# A helical minibinder against a Chloroflexota nucleotidyltransferase domain

A phenylalanine at the end of a helix is the landmark of this site on a nucleotidyltransferase domain-containing protein from Chloroflexota. Around its ring lie further hydrophobic side chains, several aspartates and a loop that leads into a strand. The binder is a three-helix miniprotein of 69 residues. Every structure and binding outcome described here is computed, and none has been measured.

Target sequence: MLQQQTRREKHMKWLRHSLTRTSPILEDRLSRAKKTAHQVARLLKENYDVNRVRLFGSLLHPDQFHADSDVDLAVEGLTMANYWDALADVLFFDSEFIIDLVDPETCPSAIWDIVEREGVDL

Starting binder: MRLKDRTDAKAAFLRARAMIRAGVPPTPERAREIAEEVFGGDPRFYRRVYRLYEKVGMLEAAIEAIEAQ

Predicted starting complex, target first:
Amino acid sequence: MLQQQTRREKHMKWLRHSLTRTSPILEDRLSRAKKTAHQVARLLKENYDVNRVRLFGSLLHPDQFHADSDVDLAVEGLTMANYWDALADVLFFDSEFIIDLVDPETCPSAIWDIVEREGVDL
Amino acid sequence: MRLKDRTDAKAAFLRARAMIRAGVPPTPERAREIAEEVFGGDPRFYRRVYRLYEKVGMLEAAIEAIEAQ
């Protein structure tokens, strides 16, 4: 066994089973999460002049999305001078969703590889 | 609300940075202490403060790595 079974994997199995009963509720939540992602991407582009914002993670994989899923955003072109202000705006964005922000200069390479492979431009 | 959150976010950042520079790594308990002090114990901010604390740790480590070159 190369991977440990996690609470998230068990939750995903339960979530798959229950989608036939709760699909409209979960689809509505997924739609709201993507709308939030676009709002934060617009904030980053407008206030911090960033080059690129991508969505990645569970919002791209509906079978992995659940009620407590975070919104994962990747940003490029964020200057060091703006880093703290942008991070604060994103982490404390007034939303039902918690937003996580990664950038190529500070995030682990394994995470950035996922962004490059699967990330969707916003 | 966003102005209030920005002022409080700065206070949380300064505390997190002081703890990182003192060698205190990000833990849920330390993040909770910061959130209680800055946001009055509203539990909706515990995870956000923990993420902030982790990001500060990553930033400080990246700066240290660059300066060691």
């Amino acid at each position: 066994m190369l991977q440990q079974q996690t609470r998230r994997e068990k939750h995903m199995k339960w979530l798959r089973h229950s989608l036939t009963r709760t699909s409209p509720i979960l689809e509505d939540r997924l739609s709201r999460a993507k709308k939030t992602a676009h709002q934060v991407a617009r904030l980053l582009k407008e206030n911090y002049d960033v080059n690129r914002v991508r969505l990645f993670g569970s919002l791209l994989h509906p079978d992995q999305f659940h009620a407590d899923s975070d919104v994962d955003l990747a940003v490029e072109g964020l200057t060091m001078a703006n880093y703290w202000d942008a991070l604060a705006d994103v982490l404390f964005f007034d939303s039902e969703f918690i937003i996580d922000l990664v950038d190529p200069e500070t995030c682990p390479s394994a995470i950035w590889d996922i962004v490059e492979r699967e990330g969707v431009d916003l | 609300m966003r102005l209030k959150d920005r002022t409080d976010a700065k206070a949380a950042f300064l505390r997190a940075r002081a703890m990182i520079r003192a060698g205190v790594p990000p833990t849920p308990e330390r993040a909770r202490e910061i959130a209680e002090e800055v946001f009055g114990g509203d539990p909706r901010f515990y995870r956000r403060v923990y993420r902030l604390y982790e990001k500060v740790g990553m930033l400080e480590a990246a700066i240290e790595a660059i300066e060691a070159q």

The landmark is the target's Phe92, which the starting binder surrounds with Ala9, Phe39, Phe45, Arg48, Val49 and Leu52. Substitutions are always in the binder, and each design is built on and compared with the incumbent, the best design so far.

## The third helix and the acidic edge

L52A + K55W is predicted to destabilize the complex severely. In the incumbent, Leu52 rests on the target's Leu91 and Phe92, while Lys55 lies along target Leu87, pairs with Asp100 and hydrogen-bonds to the Leu101 backbone. The variant has no reliable pose, but a bulky, neutral indole is plausibly a poor substitute for that flexible, charged chain.

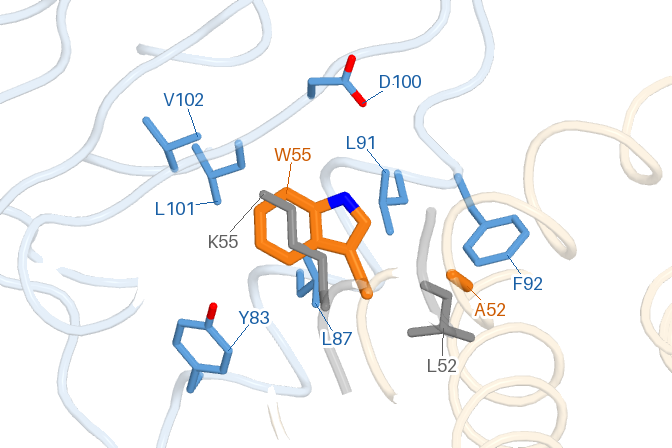
K55W and L52A near target Leu87, Leu91, Phe92 and Asp100, with old side chains gray, new ones orange and target residues blue. The close-ups each come from a single predicted structure, whose polar contacts are dashed; the text goes by what most predictions agree on, which may be fewer bonds.

With R2H + R51E + K55R, computed binding goes down sharply. His2 settles against the target's Asp94, and Arg55 keeps the contacts that lysine made. Position 51, however, trades salt bridges to target Asp70 and Asp100 for a negative charge beside Asp70. Repulsion is the likeliest cause, though the binder's Arg48 also rearranges its hydrogen bonds.

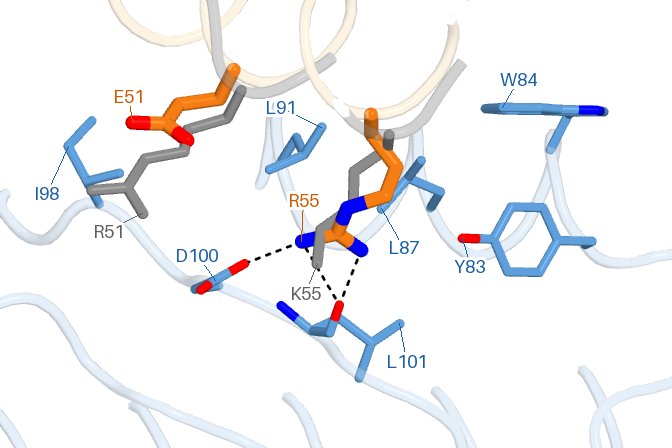
K55R and R51E with target Leu87, Ile98, Asp100 and Leu101.

A9V + L52Y is predicted to diminish binding greatly. Both original side chains touch the target's Phe92, and both replacements are larger. No trustworthy pose emerges, so crowding around the ring is only an inference.

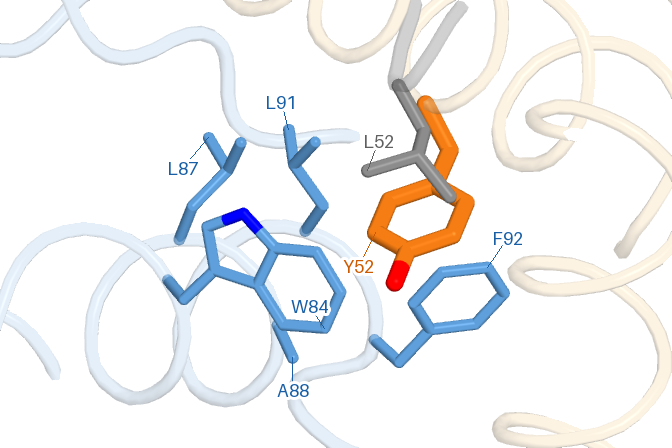
L52Y with target Trp84, Ala88, Leu91 and Phe92.

Computed binding also falls far with F39E + R47K. Glu39 abandons the contact that phenylalanine made with the target's Phe92, and the shorter Lys47 still meets target Ile98 but no longer pairs with Asp70. A carboxylate probably suits the hydrophobic cluster poorly, although either substitution could contribute.

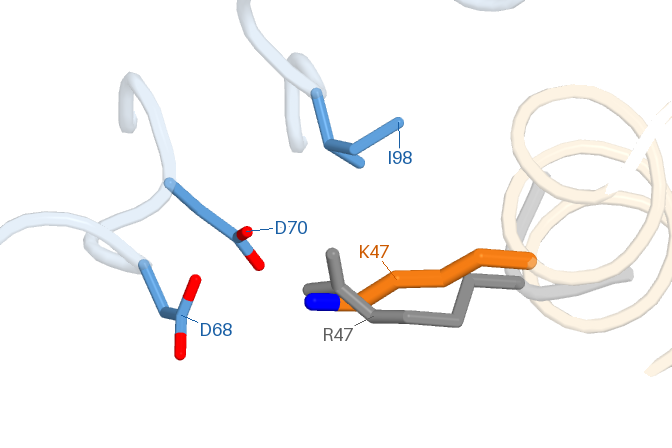
R47K with target Asp68, Asp70 and Ile98.

## The periphery and the target's loop

R2G + D5P + A62V leaves computed binding essentially unchanged, and the incumbent stays. Positions 2 and 62 only graze the target, near its Asp94 and Glu105 respectively, and position 5 makes no lasting contact before or after. There is apparently little here to lose.

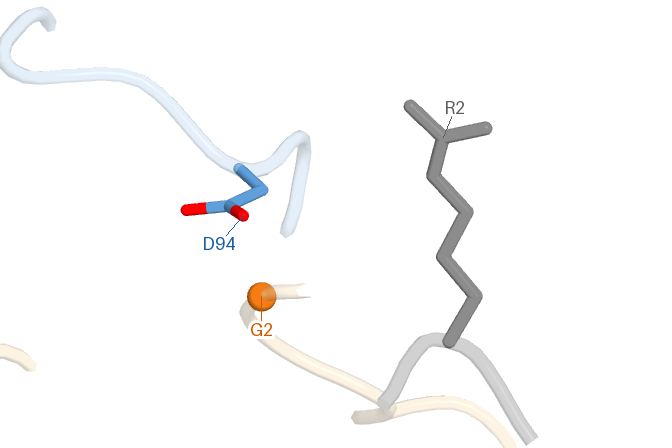
R2G near target Asp94, with the old binder superimposed on the new pose.

R2H + R47M + K55F is predicted to destabilize the complex heavily. It removes the positive charges that pair with the target's Asp70 and Asp100, and phenylalanine cannot donate Lys55's hydrogen bond to the target backbone. These losses are plausible causes, but the model finds no dependable pose in which to check them.

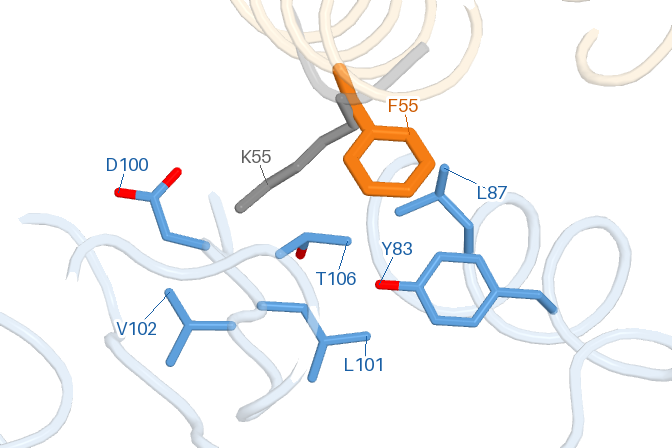
K55F with target Tyr83, Leu87, Asp100 and Leu101.

For F45W + R47Y, computed binding goes down. Trp45 still lies against the target's Phe92 and Tyr47 against its Ile98, but the salt bridge from position 47 to target Asp70 disappears. The binder's Arg48 also switches a backbone hydrogen bond from target Leu91 to Phe93. The larger rings seem to offer nothing in compensation.

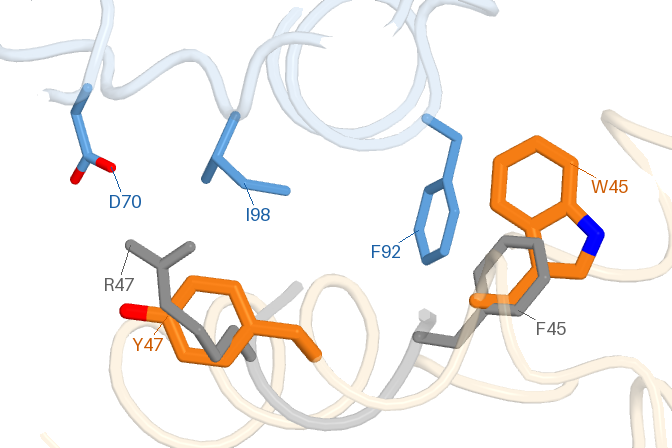
R47Y and F45W with target Asp70, Phe92 and Ile98.

R2H + L52A makes no appreciable difference to predicted binding and is not retained. His2 hydrogen-bonds to the target's Asp89, while Ala52 gives up most of leucine's packing. The binder's Ala9 and Phe13 gain contact with target Ala88, perhaps offsetting that loss. Since alanine is tolerated here, K55W becomes the stronger suspect in the first design.

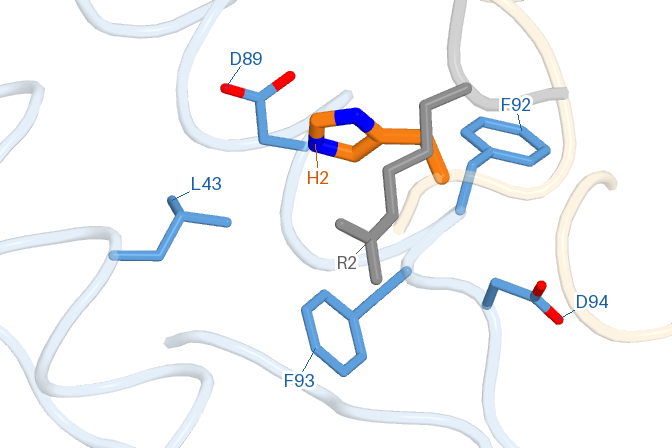
R2H with target Asp89, Phe92, Phe93 and Asp94.

A steep drop in computed binding follows F39L + R48F. The incumbent's Arg48 lays its chain on the target's Phe92 and Ile98 and donates hydrogen bonds to the backbone of Leu91, Ser95 and Phe97. A phenyl ring cannot serve those carbonyls, and Leu39 offers Phe92 less surface than phenylalanine did. With the pose uncertain, their shares cannot be separated.

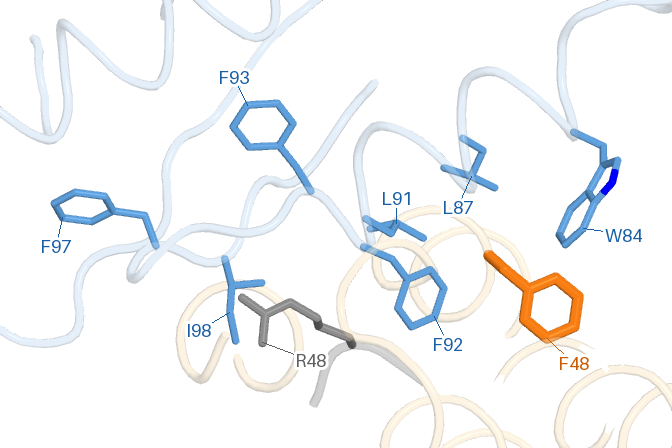
R48F with target Leu91, Phe92, Phe97 and Ile98, the variant superimposed on the earlier design's pose.

## The Trp84 face and the first helix

F13I + L59V is predicted to stabilize the complex, and it becomes the incumbent. Phe13 packed only on the target's Trp84, whereas Ile13 also reaches Leu87 and Ala88. Val59 keeps leucine's contact with target Tyr83 and adds Trp84 and Thr106. Elsewhere, the binder's Lys10 pairs with target Asp85, and its Arg17 meets Trp84. Together, the smaller branched side chains may let the helices seat more closely.

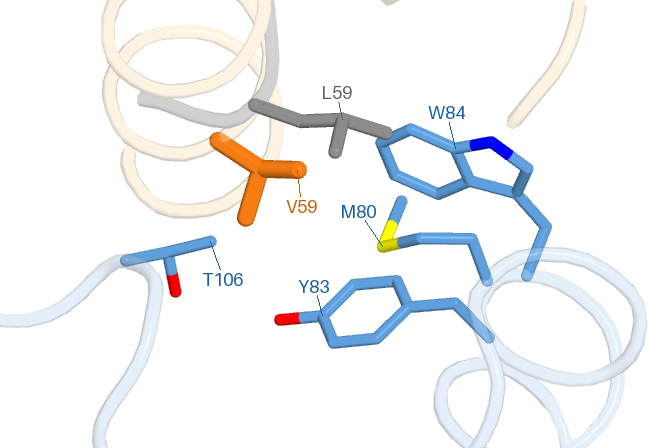
L59V with target Met80, Tyr83, Trp84 and Thr106.

Computed binding holds level with R6F + A62R, which is set aside. Phe6 exchanges a salt bridge to the target's Asp89 for packing on Asp85, Ala88 and Asp89. Arg62 stays on target Thr106 and adds a hydrogen bond to the Glu105 backbone. The gains and the loss may simply cancel.

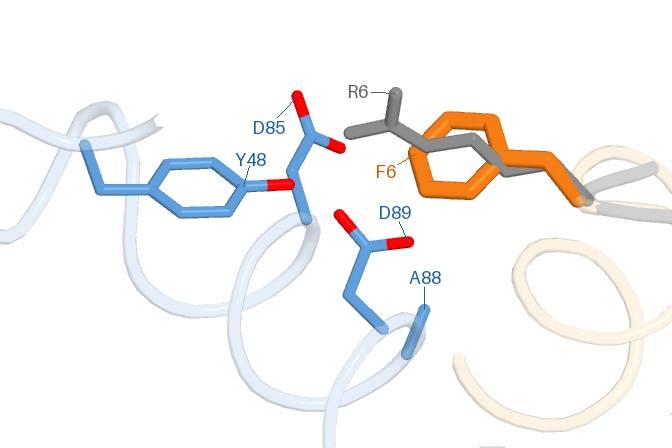
R6F with target Tyr48, Asp85, Ala88 and Asp89.

L3V + A12I + I13V is likewise neutral in the prediction, so the incumbent stands. Ile12 presses on the target's Phe92, which alanine only brushed, but Val3 withdraws from Phe92 and Asp94. Val13 loses target Leu87, and the binder's Lys10 parts from Asp85. Packing appears to be redistributed without net benefit.

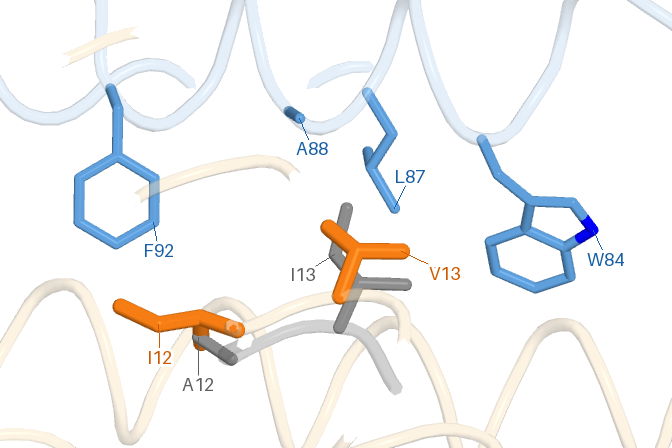
I13V and A12I with target Trp84, Leu87, Ala88 and Phe92.

## Around Phe92 and Thr106

F45D + A62L is predicted to diminish binding drastically. Asp45 scarcely reaches the target's Phe92, while Leu62 adds Glu105 to the existing contact with target Thr106. The binder's Arg48 loses its hydrogen bond to target Phe93, and its Lys55 loses the salt bridge to Asp100. A charge placed among hydrophobic residues may unsettle the whole third helix.

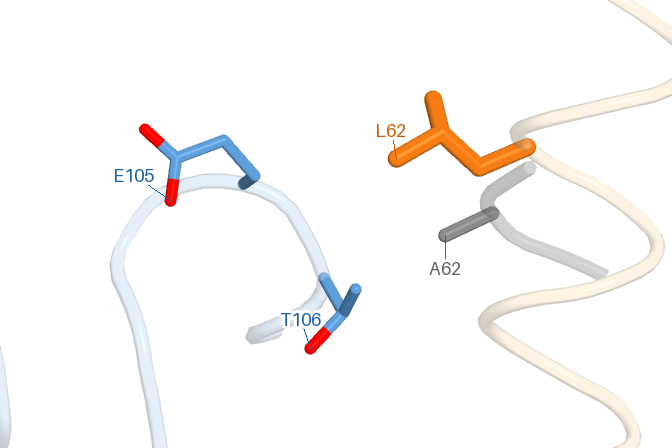
A62L with target Glu105 and Thr106.

Under R2Y + F39E + M58A, computed binding goes down by a wide margin. Positions 2 and 58 are marginal to the interface before and after. Glu39 again leaves the target's Phe92, the binder's Phe45 comes away too, and its Lys55 separates from target Asp100. F39E has now appeared in two large predicted losses with different partners, which strengthens the case against it.

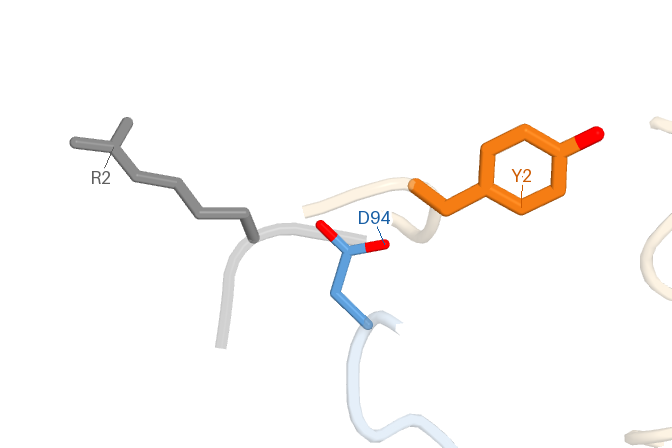
R2Y near target Asp94, with the old binder superimposed on the new pose.

K10R + L52A + A62L is predicted to boost binding greatly and takes over as the incumbent. Lys10 paired only with the target's Asp85, whereas Arg10 bridges Asp85 and Asp89 and hydrogen-bonds to Tyr48, as its broad guanidinium group allows. Ala52 keeps contact with target Phe92 but releases Leu91, and Leu62 covers Thr106. The binder's Ala12 and Ile13 close onto Phe92, while its Phe45 leaves the ring and its Arg47 leaves target Ile98. The arginine network is an attractive explanation, but no design tests it alone.

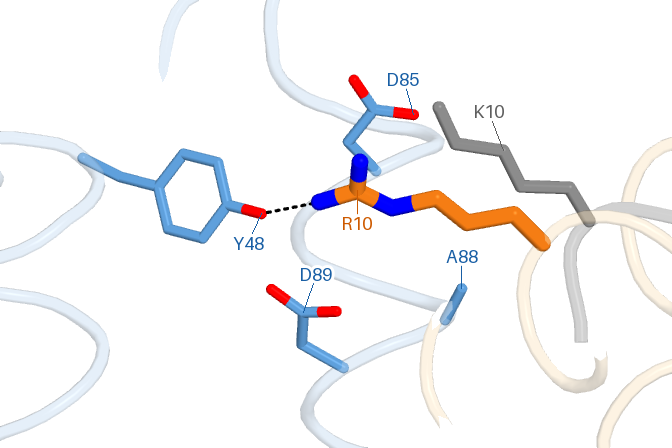
K10R with target Tyr48, Asp85, Ala88 and Asp89.

## The charged rim

R10I + F39Y + I63V is predicted to destabilize the complex. Ile10 merely skims the target's Asp85 and Ala88, forfeiting arginine's polar network, although the binder's Arg6 picks up the hydrogen bond to target Tyr48. Tyr39 remains on target Phe92, and Val63 drops faint contacts with Met80 and Trp84. The missing charge at position 10 is the most likely cost.

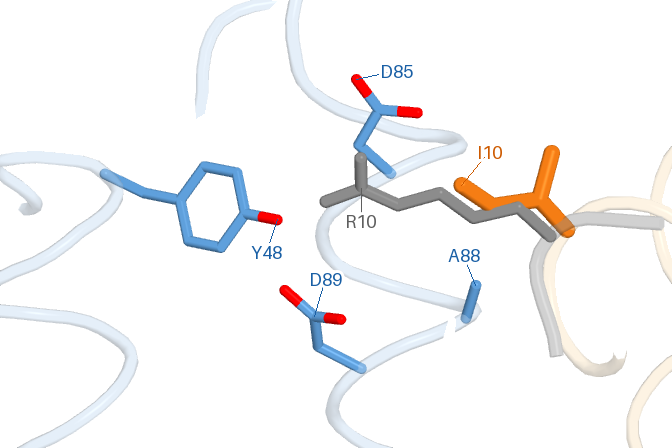
R10I with target Tyr48, Asp85, Ala88 and Asp89.

Computed binding goes down with R48H + R51I. His48 preserves packing on the target's Phe92 and Ile98 but loses the hydrogen bonds to the backbone of Phe93, Ser95 and Phe97. Ile51 stays on Ile98 and gives up the salt bridge to target Asp70, which the binder's Arg47 takes over. Packing alone evidently does not replace this pair of arginines.

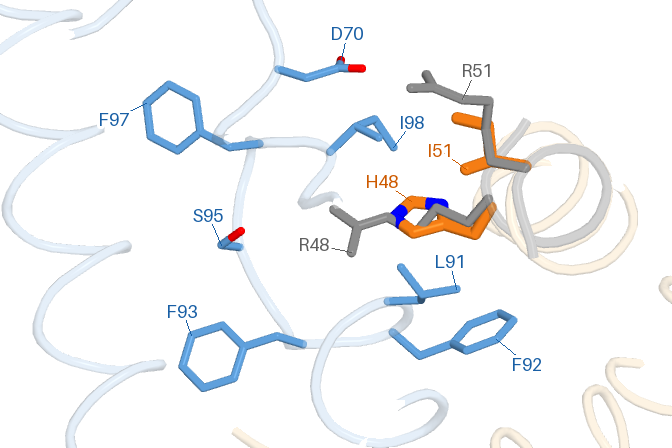
R48H and R51I with target Asp70, Phe92, Phe93, Ser95, Phe97 and Ile98.

R10E + R48Y is predicted to diminish binding severely. Glu10 would face the target's Asp85 and Asp89 with like charge, and tyrosine cannot reproduce Arg48's spread of hydrogen bonds to the target loop. Both explanations come from the incumbent's geometry, since the variant cannot be placed with confidence.

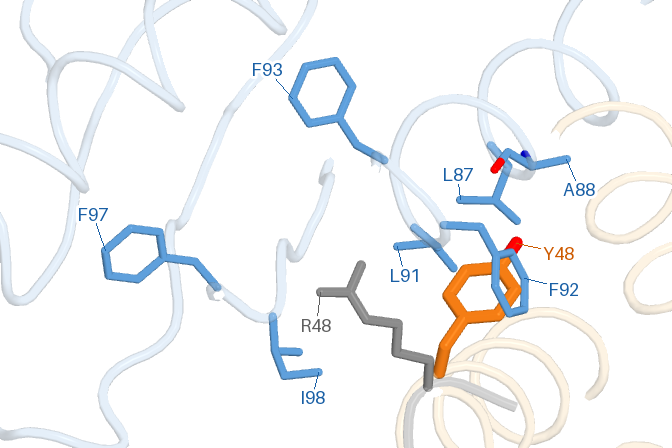
R48Y with target Phe92, Phe93, Phe97 and Ile98, the variant superimposed on the earlier design's pose.

A9Y + R51Y + L62Y leaves computed binding about where it was and does not displace the incumbent. Tyr9 keeps alanine's contacts with the target's Ala88 and Phe92. Tyr51 trades the salt bridge to target Asp70 for wider packing and a hydrogen bond to Asp100. Tyr62 extends from target Thr106 to Pro108 and bonds to the Cys107 backbone. Position 9 can therefore hold a large ring, which casts doubt on simple crowding there in A9V + L52Y.

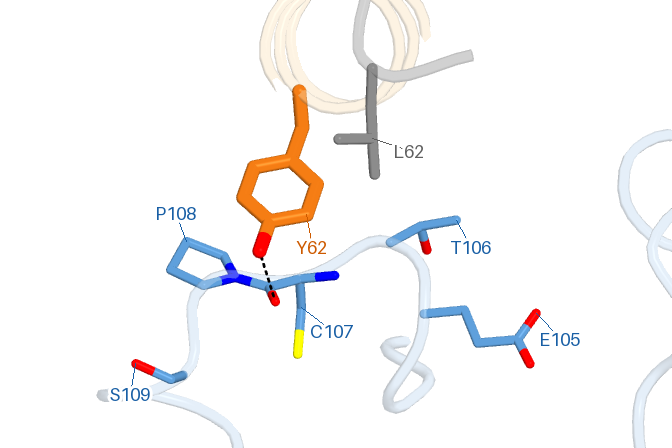
L62Y with target Glu105, Thr106, Cys107 and Pro108.

## The interface as a whole

The best design carries K10R + F13I + L52A + L59V + A62L. It is predicted to bind far better than the starting binder, with a confidently modelled interface.

Final binder: MRLKDRTDARAAILRARAMIRAGVPPTPERAREIAEEVFGGDPRFYRRVYRAYEKVGMVEALIEAIEAQ

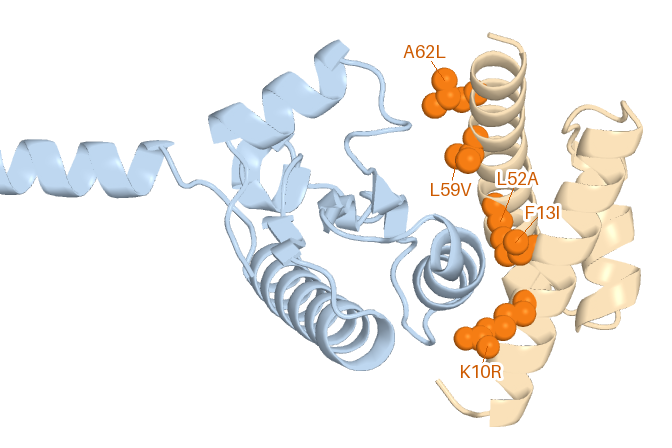
The whole final complex, with the target pale blue, the binder pale orange and side chains that differ from the start as orange spheres.

The predictions favor an uncharged, closely packed surface against the target's Phe92 and Trp84. On the binder, this means an aromatic residue at position 39 and compact hydrophobic side chains such as Ile13, Val49, Ala52 and Val59. Leu62 fits against target Thr106, though that edge accepts varied chemistry, as does the area near binder position 2.

Around this center, the predictions favor long, positively charged hydrogen-bond donors: binder Arg10 for the target's Asp85, Asp89 and Tyr48, Arg48 for the backbone of the loop after Phe92, and Lys55 for the Leu101 backbone. Binder position 51 suits arginine, with tyrosine tolerated in one combination.

They disfavor acidic residues at binder positions 10 and 51, which face target aspartates, and at 39 and 45, beside the hydrophobic center. Designs with rings in place of Arg48 or Lys55 also lose computed binding. Because every substitution is tested alongside others, these preferences remain inferences from combinations.